Reshaping a nanobody against a cupin domain

The target was a cupin domain-containing protein from Pseudomonadota.

Target sequence: MKVAFNAGGRVGIWECQPGGWPVVDRPDTEIAYILSGVADITDSDGIVRTISGGDMLILPPGWSGRWDVKETVRKFYAIY

Starting nanobody, numbered sequentially along its chain like the target: QVQLVESGGSLVQPGGSLRLSCAASGRTDNIVVMGWFRQAPGKEREFVAAISWIDDGTNYADSAKGRFTLSRDNTKNTVYLQMNSLKPDDTAVYYCAAIKLIEDEKKRTATLYWGQGTQVTVSS

Every structure and every change in binding came from computation, not from measurement.

We began in the binder's CDR3 with p.Ile99Val. The isoleucine lay against the target's Met56 and Phe76. The mutation was expected to weaken binding. Valine kept Phe76 but lost Met56, and although binder Asn59 picked up target Ala7, the shorter side chain probably left a hydrophobic gap. The starting design remained our baseline, the best design so far.

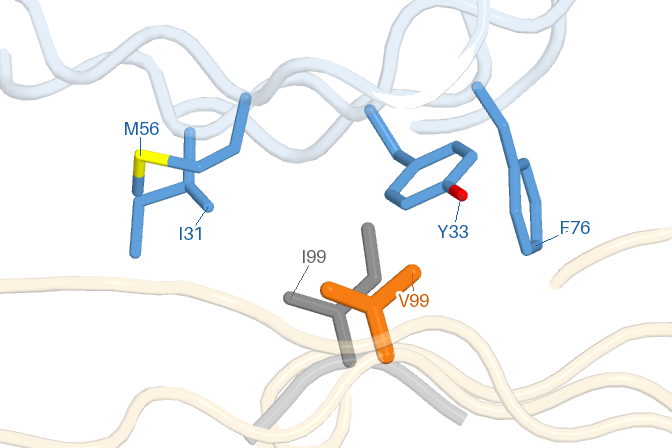
p.Ile99Val beside target Met56 and Phe76, with the old side chain in gray, the new one in orange and target residues in blue. In every panel, a dashed line is a polar contact in that particular model; only those that persist from model to model count as bonds in the text.

Next came p.Gly35Arg in CDR1, where the glycine only grazed target Phe76. With this mutation, the complex was predicted to form far less readily. No reliable binding arrangement emerged, so we had no new contacts to inspect. A long, charged side chain may simply not have fitted where there had been only a hydrogen. We kept the baseline.

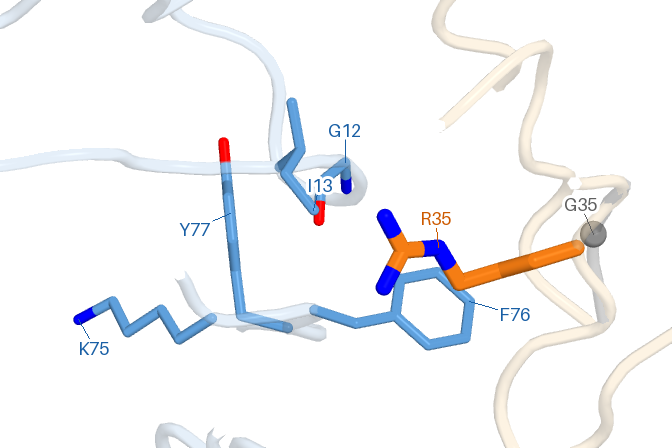
p.Gly35Arg laid onto the earlier design's pose, near target Ile13, Phe76 and Tyr77.

Round three tried p.Ile99Leu, again replacing the isoleucine that touched target Met56 and Phe76. It seemed from the model that this left affinity lower. Leucine reached target Ile31 but lost both original partners, and binder Ala50 slipped off target Val11. Leucine has the same atoms as isoleucine but branches farther out, so shape apparently mattered as well as size. Isoleucine stayed.

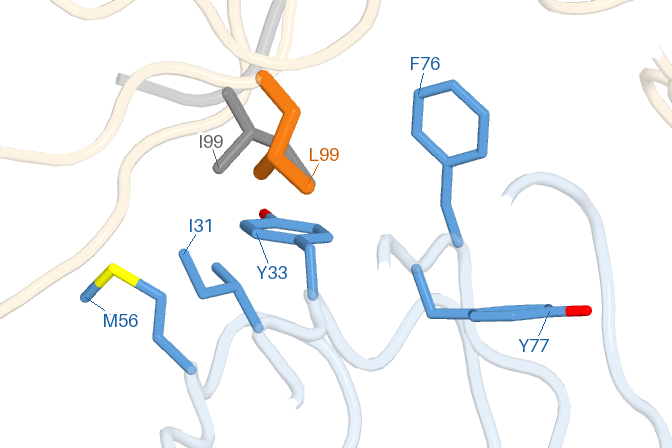
p.Ile99Leu with target Ile31, Met56 and Phe76.

Round four combined two CDR3 mutations, p.Ala97Phe/p.Arg108Asn. The alanine brushed target Phe76, and the arginine made a hydrogen bond to target Tyr80. The pair was expected to weaken binding greatly, and the model could not place the binder with confidence. The ring may have crowded the interface, or asparagine may have been too short for that bond. We could not separate the two, and neither was kept.

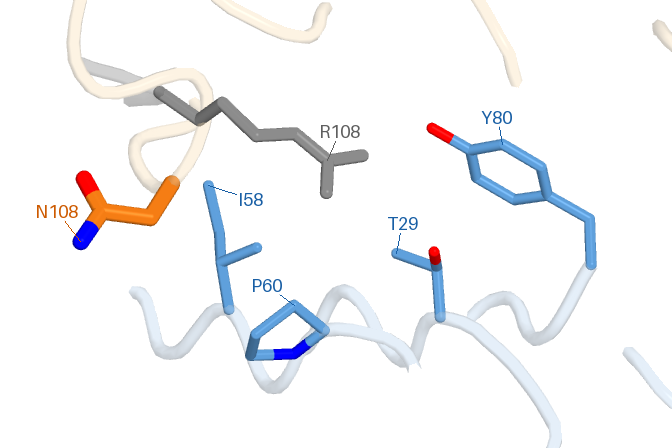
The p.Arg108Asn part of the pair, laid onto the earlier design's pose near target Ile58, Pro60 and Tyr80.

We moved to CDR2 for p.Asn59Tyr. The asparagine rested on target Val11 and hydrogen-bonded to its backbone. If the binder took this mutation, the prediction went, the complex would form less readily. Tyrosine spread over target Phe5, Ala7, Gly8, Val11, Gly12 and Ile13, but the backbone bond disappeared and neighboring contacts shifted. Broader coverage apparently could not replace a well-placed amide, and the baseline stood.

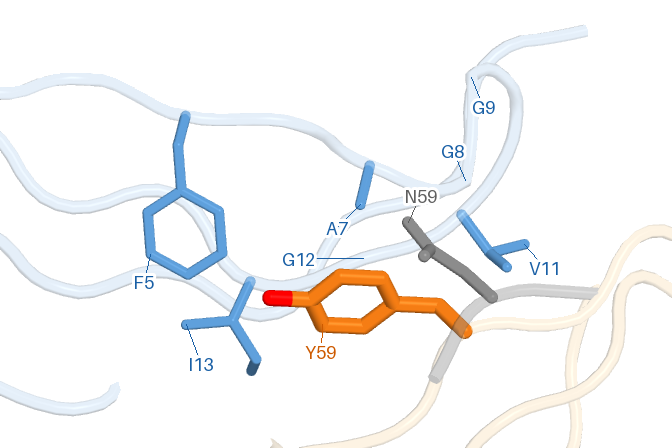
p.Asn59Tyr alongside target Phe5, Ala7, Gly8 and Val11 through Ile13.

Round six was p.Leu112Phe in CDR3, where the leucine sat against target Tyr33 and Phe76. This appeared to leave predicted affinity higher. Phenylalanine kept both partners, while two binder framework residues gained contacts: Phe47 with target Phe76, and Trp114 with target Leu35. A flat ring probably suited these aromatic neighbors and helped the framework settle onto the target's strands. This became the baseline.

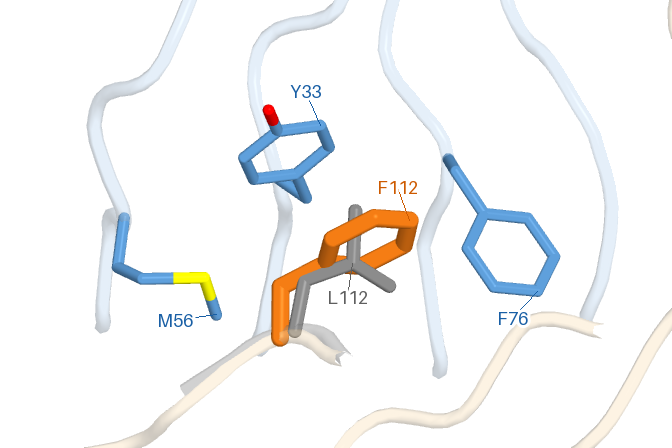
p.Leu112Phe with target Tyr33, Met56 and Phe76.

On that design we tried p.Leu101Phe, also in CDR3. The leucine touched target Ile31. The mutation was expected to improve binding. The ring retained Ile31 and extended to the target's Thr29, Ile58 and Tyr80. Meanwhile binder Val32 met target Tyr80, and binder Arg108 met target Pro60. Leucine had likely left part of this largely hydrophobic patch uncovered. We carried Phe101 forward with Phe112.

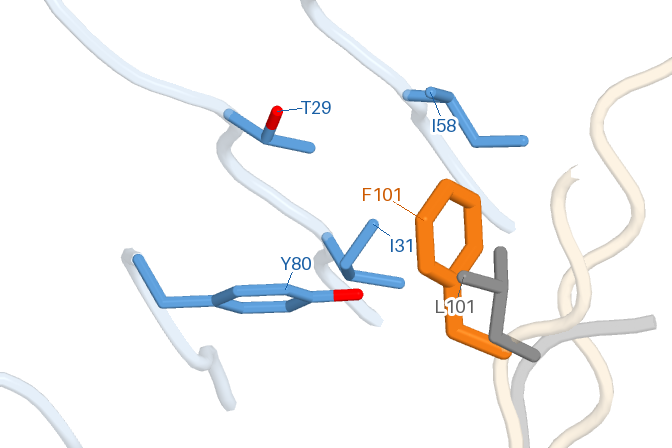
p.Leu101Phe among target Thr29, Ile31, Ile58 and Tyr80.

Round eight brought p.Val33Tyr to CDR1. The valine nestled against target Val11, Phe76 and Ala78. With tyrosine there, the complex was predicted to form much less readily, and no dependable model of it resulted. The valine was already well surrounded, so there was presumably no room for a ring and its hydroxyl. The baseline was unchanged.

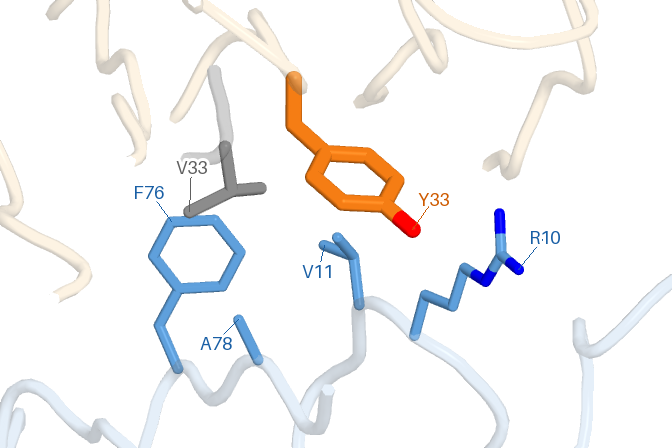
p.Val33Tyr near target Arg10, Val11, Phe76 and Ala78.

Then we tested p.Asp55Arg/p.Phe112Arg. The CDR2 aspartate made only glancing contact with target Arg10, while the phenylalanine lay against target Tyr33 and Phe76. Together, it seemed, they left modelled affinity lower. Binder Arg55 touched target Tyr80 and Arg10, bringing like charges together. Binder Arg112 touched and hydrogen-bonded to Tyr33 but let go of Phe76. Either repulsion or the lost aromatic packing could have been responsible, and this round could not say which. We dropped both.

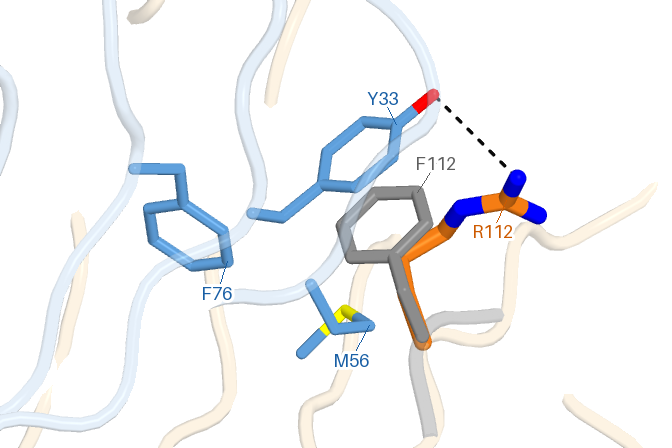
The p.Phe112Arg part of the pair, with target Tyr33, Met56 and Phe76.

Round ten was p.Gly35Tyr, at the CDR1 glycine that skimmed target Phe76. It was expected to weaken binding sharply, and the binder's placement was again uncertain. A charged side chain and an aromatic one had now fared alike here, which pointed to bulk as the shared problem. Glycine stayed.

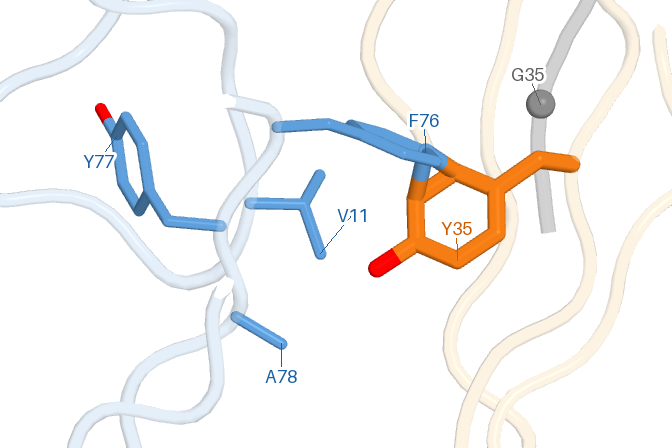
p.Gly35Tyr laid out with target Val11, Phe76, Tyr77 and Ala78.

We turned to p.Arg108Val in CDR3. In this baseline, the arginine lay along target Ile58 and Pro60. If the binder underwent this mutation, its complex was predicted to form less readily. Valine held Ile58 but fell short of Pro60. Arginine's long carbon stem had probably been supplying useful reach, so we kept the baseline.

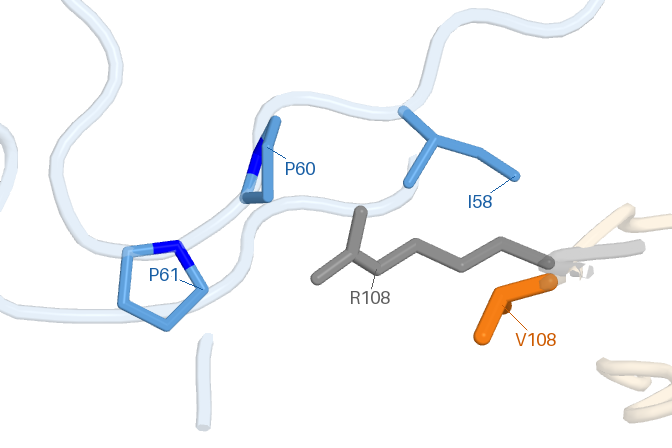
p.Arg108Val near target Ile58, Pro60 and Pro61.

Round twelve paired p.Phe101Trp/p.Thr111Gly, both in CDR3. The phenylalanine covered target Thr29, Ile31, Ile58 and Tyr80, and the threonine hardly touched target Met56. The pair appeared to leave computed affinity higher. Tryptophan stayed on Thr29, Ile31 and Ile58 and made a hydrogen bond to Tyr80, while glycine remained at the fringe of Met56. Binder Ile99 gained target Ala32 and binder Ala110 gained target Ile31, although binder Arg108 left Ile58 and Pro60. The indole's combination of broad surface and hydrogen-bond donor may have helped, but so may the freedom glycine gave the loop. Both entered the baseline, with the credit undivided.

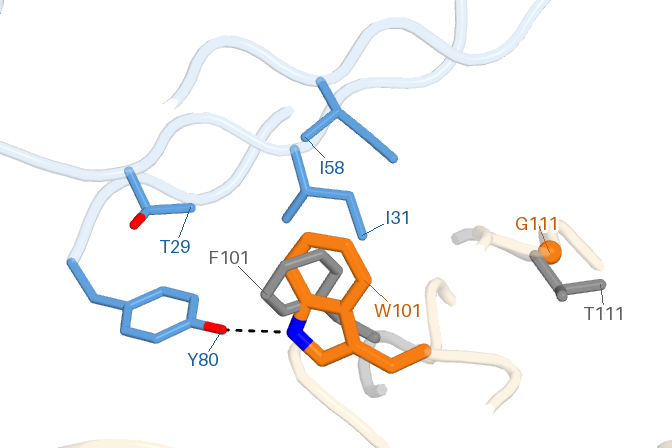
p.Phe101Trp/p.Thr111Gly, with target Thr29, Ile31, Ile58 and Tyr80.

Next was p.Arg108Lys, at an arginine that by now only brushed target Tyr80. This was expected to leave binding about as it was. Lysine made no lasting contact with the target. Unlike the earlier valine, it preserved length and charge, and it replaced a residue that had already lost its packing, so there was probably little to give up. We retained arginine.

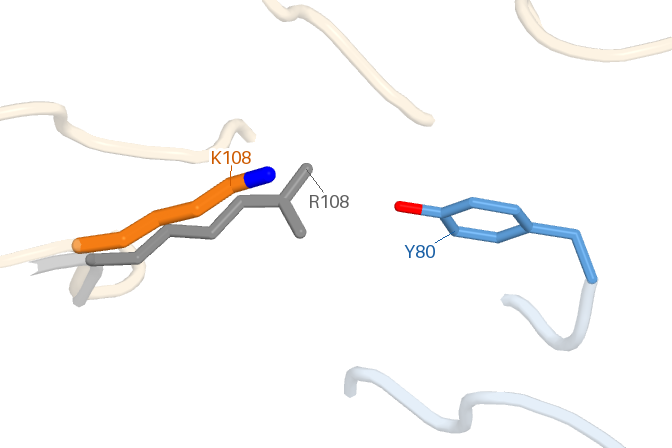
p.Arg108Lys with target Tyr80.

In round fourteen, p.Phe112Tyr added a hydroxyl to the ring that lay against target Tyr33 and Phe76. With this mutation, the modelled complex formed less readily. Both contacts survived, but binder Ala50 lost target Phe76 and binder Trp114 lost target Leu35. The hydroxyl may have been awkward to bury, nudging the surrounding surface out of place. Phenylalanine stayed.

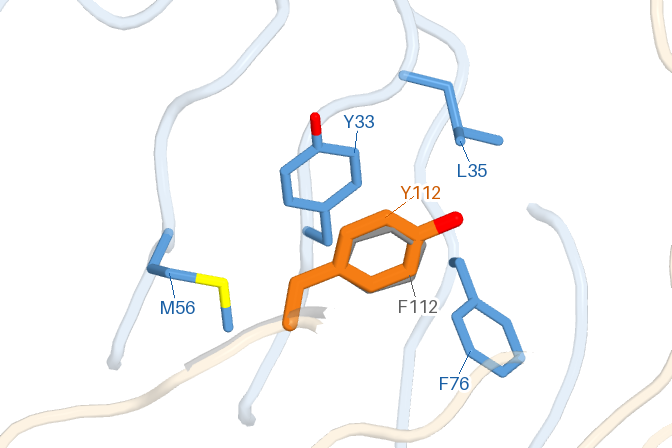
p.Phe112Tyr among target Tyr33, Leu35, Met56 and Phe76.

We then took p.Asp55Arg alone, with the aspartate still at the edge of target Arg10. It seemed to leave predicted affinity roughly where it was. The arginine rested on target Tyr80, this time without close approach to Arg10, and binder Asn59 gained target Gly12. That suggested a tolerant position, and cast suspicion on Arg112 in round nine, although the baseline had changed in between. The mutation was not carried forward.

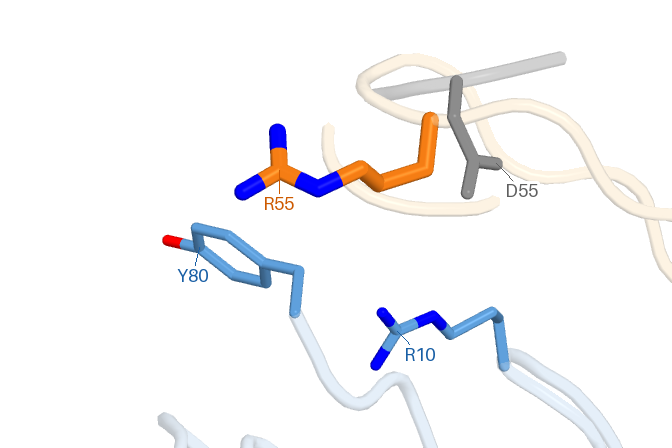
p.Asp55Arg with target Arg10 and Tyr80.

Round sixteen revisited p.Ile99Val, now that the isoleucine touched target Ile31, Ala32, Met56 and Phe76. The mutation was expected to weaken binding. Valine kept Ile31 and Phe76 but lost Ala32 and Met56. Losing Met56 in both settings suggested that isoleucine's extra carbon was needed to reach it, and the baseline held.

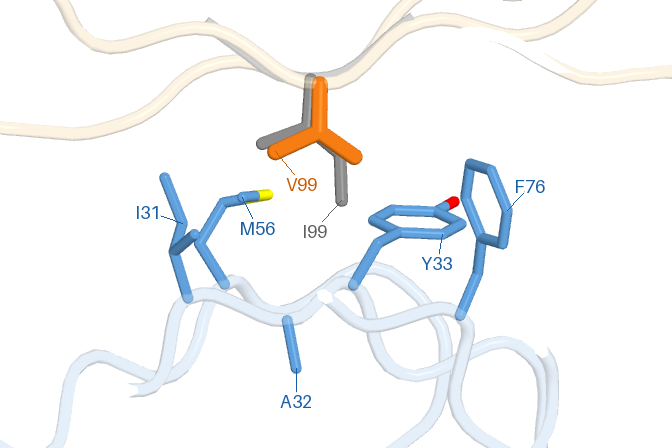
p.Ile99Val with target Ile31, Ala32, Tyr33, Met56 and Phe76.

The best design was therefore the one from round twelve. It differed from the start by p.Leu101Trp/p.Thr111Gly/p.Leu112Phe and was predicted to bind far better, with a confidently modelled interface.

Final nanobody: QVQLVESGGSLVQPGGSLRLSCAASGRTDNIVVMGWFRQAPGKEREFVAAISWIDDGTNYADSAKGRFTLSRDNTKNTVYLQMNSLKPDDTAVYYCAAIKWIEDEKKRTAGFYWGQGTQVTVSS

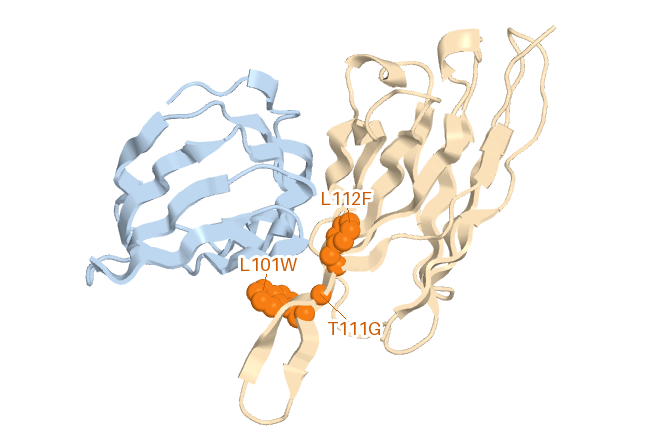
The whole final complex, with the target in pale blue, the binder in pale orange and side chains that differ from the start as orange spheres.

So what did this target want? The predictions favored close hydrophobic packing across its strands, centered on Phe76. In the binder, that meant isoleucine at 99 to span target Met56 and Phe76, and phenylalanine at 112 against target Tyr33 and Phe76. They also favored a large aromatic at 101 over target Thr29, Ile31 and Ile58, with tryptophan adding a bond to Tyr80 in a design that also had glycine at 111. Binder Val33 fitted against target Val11, Phe76 and Ala78, and binder Asn59 supplied hydrogen bonds to the backbone of target Ala7, Gly8 and Val11. The binder's Phe37, Phe47, Ala50, Ala110 and Trp114 extended the packing, though we never mutated them.

The predictions argued against bulk at binder positions 33 and 35, a shorter or differently branched side chain at 99, tyrosine in place of the amide at 59, and a polar tip at 112. Position 55 tolerated arginine, and 108 tolerated lysine, though valine had cost predicted affinity there while the arginine still packed on the target. Overall, they favored larger rings where the target had hydrophobic surface left to cover, and keeping the existing shape where the fit was already close.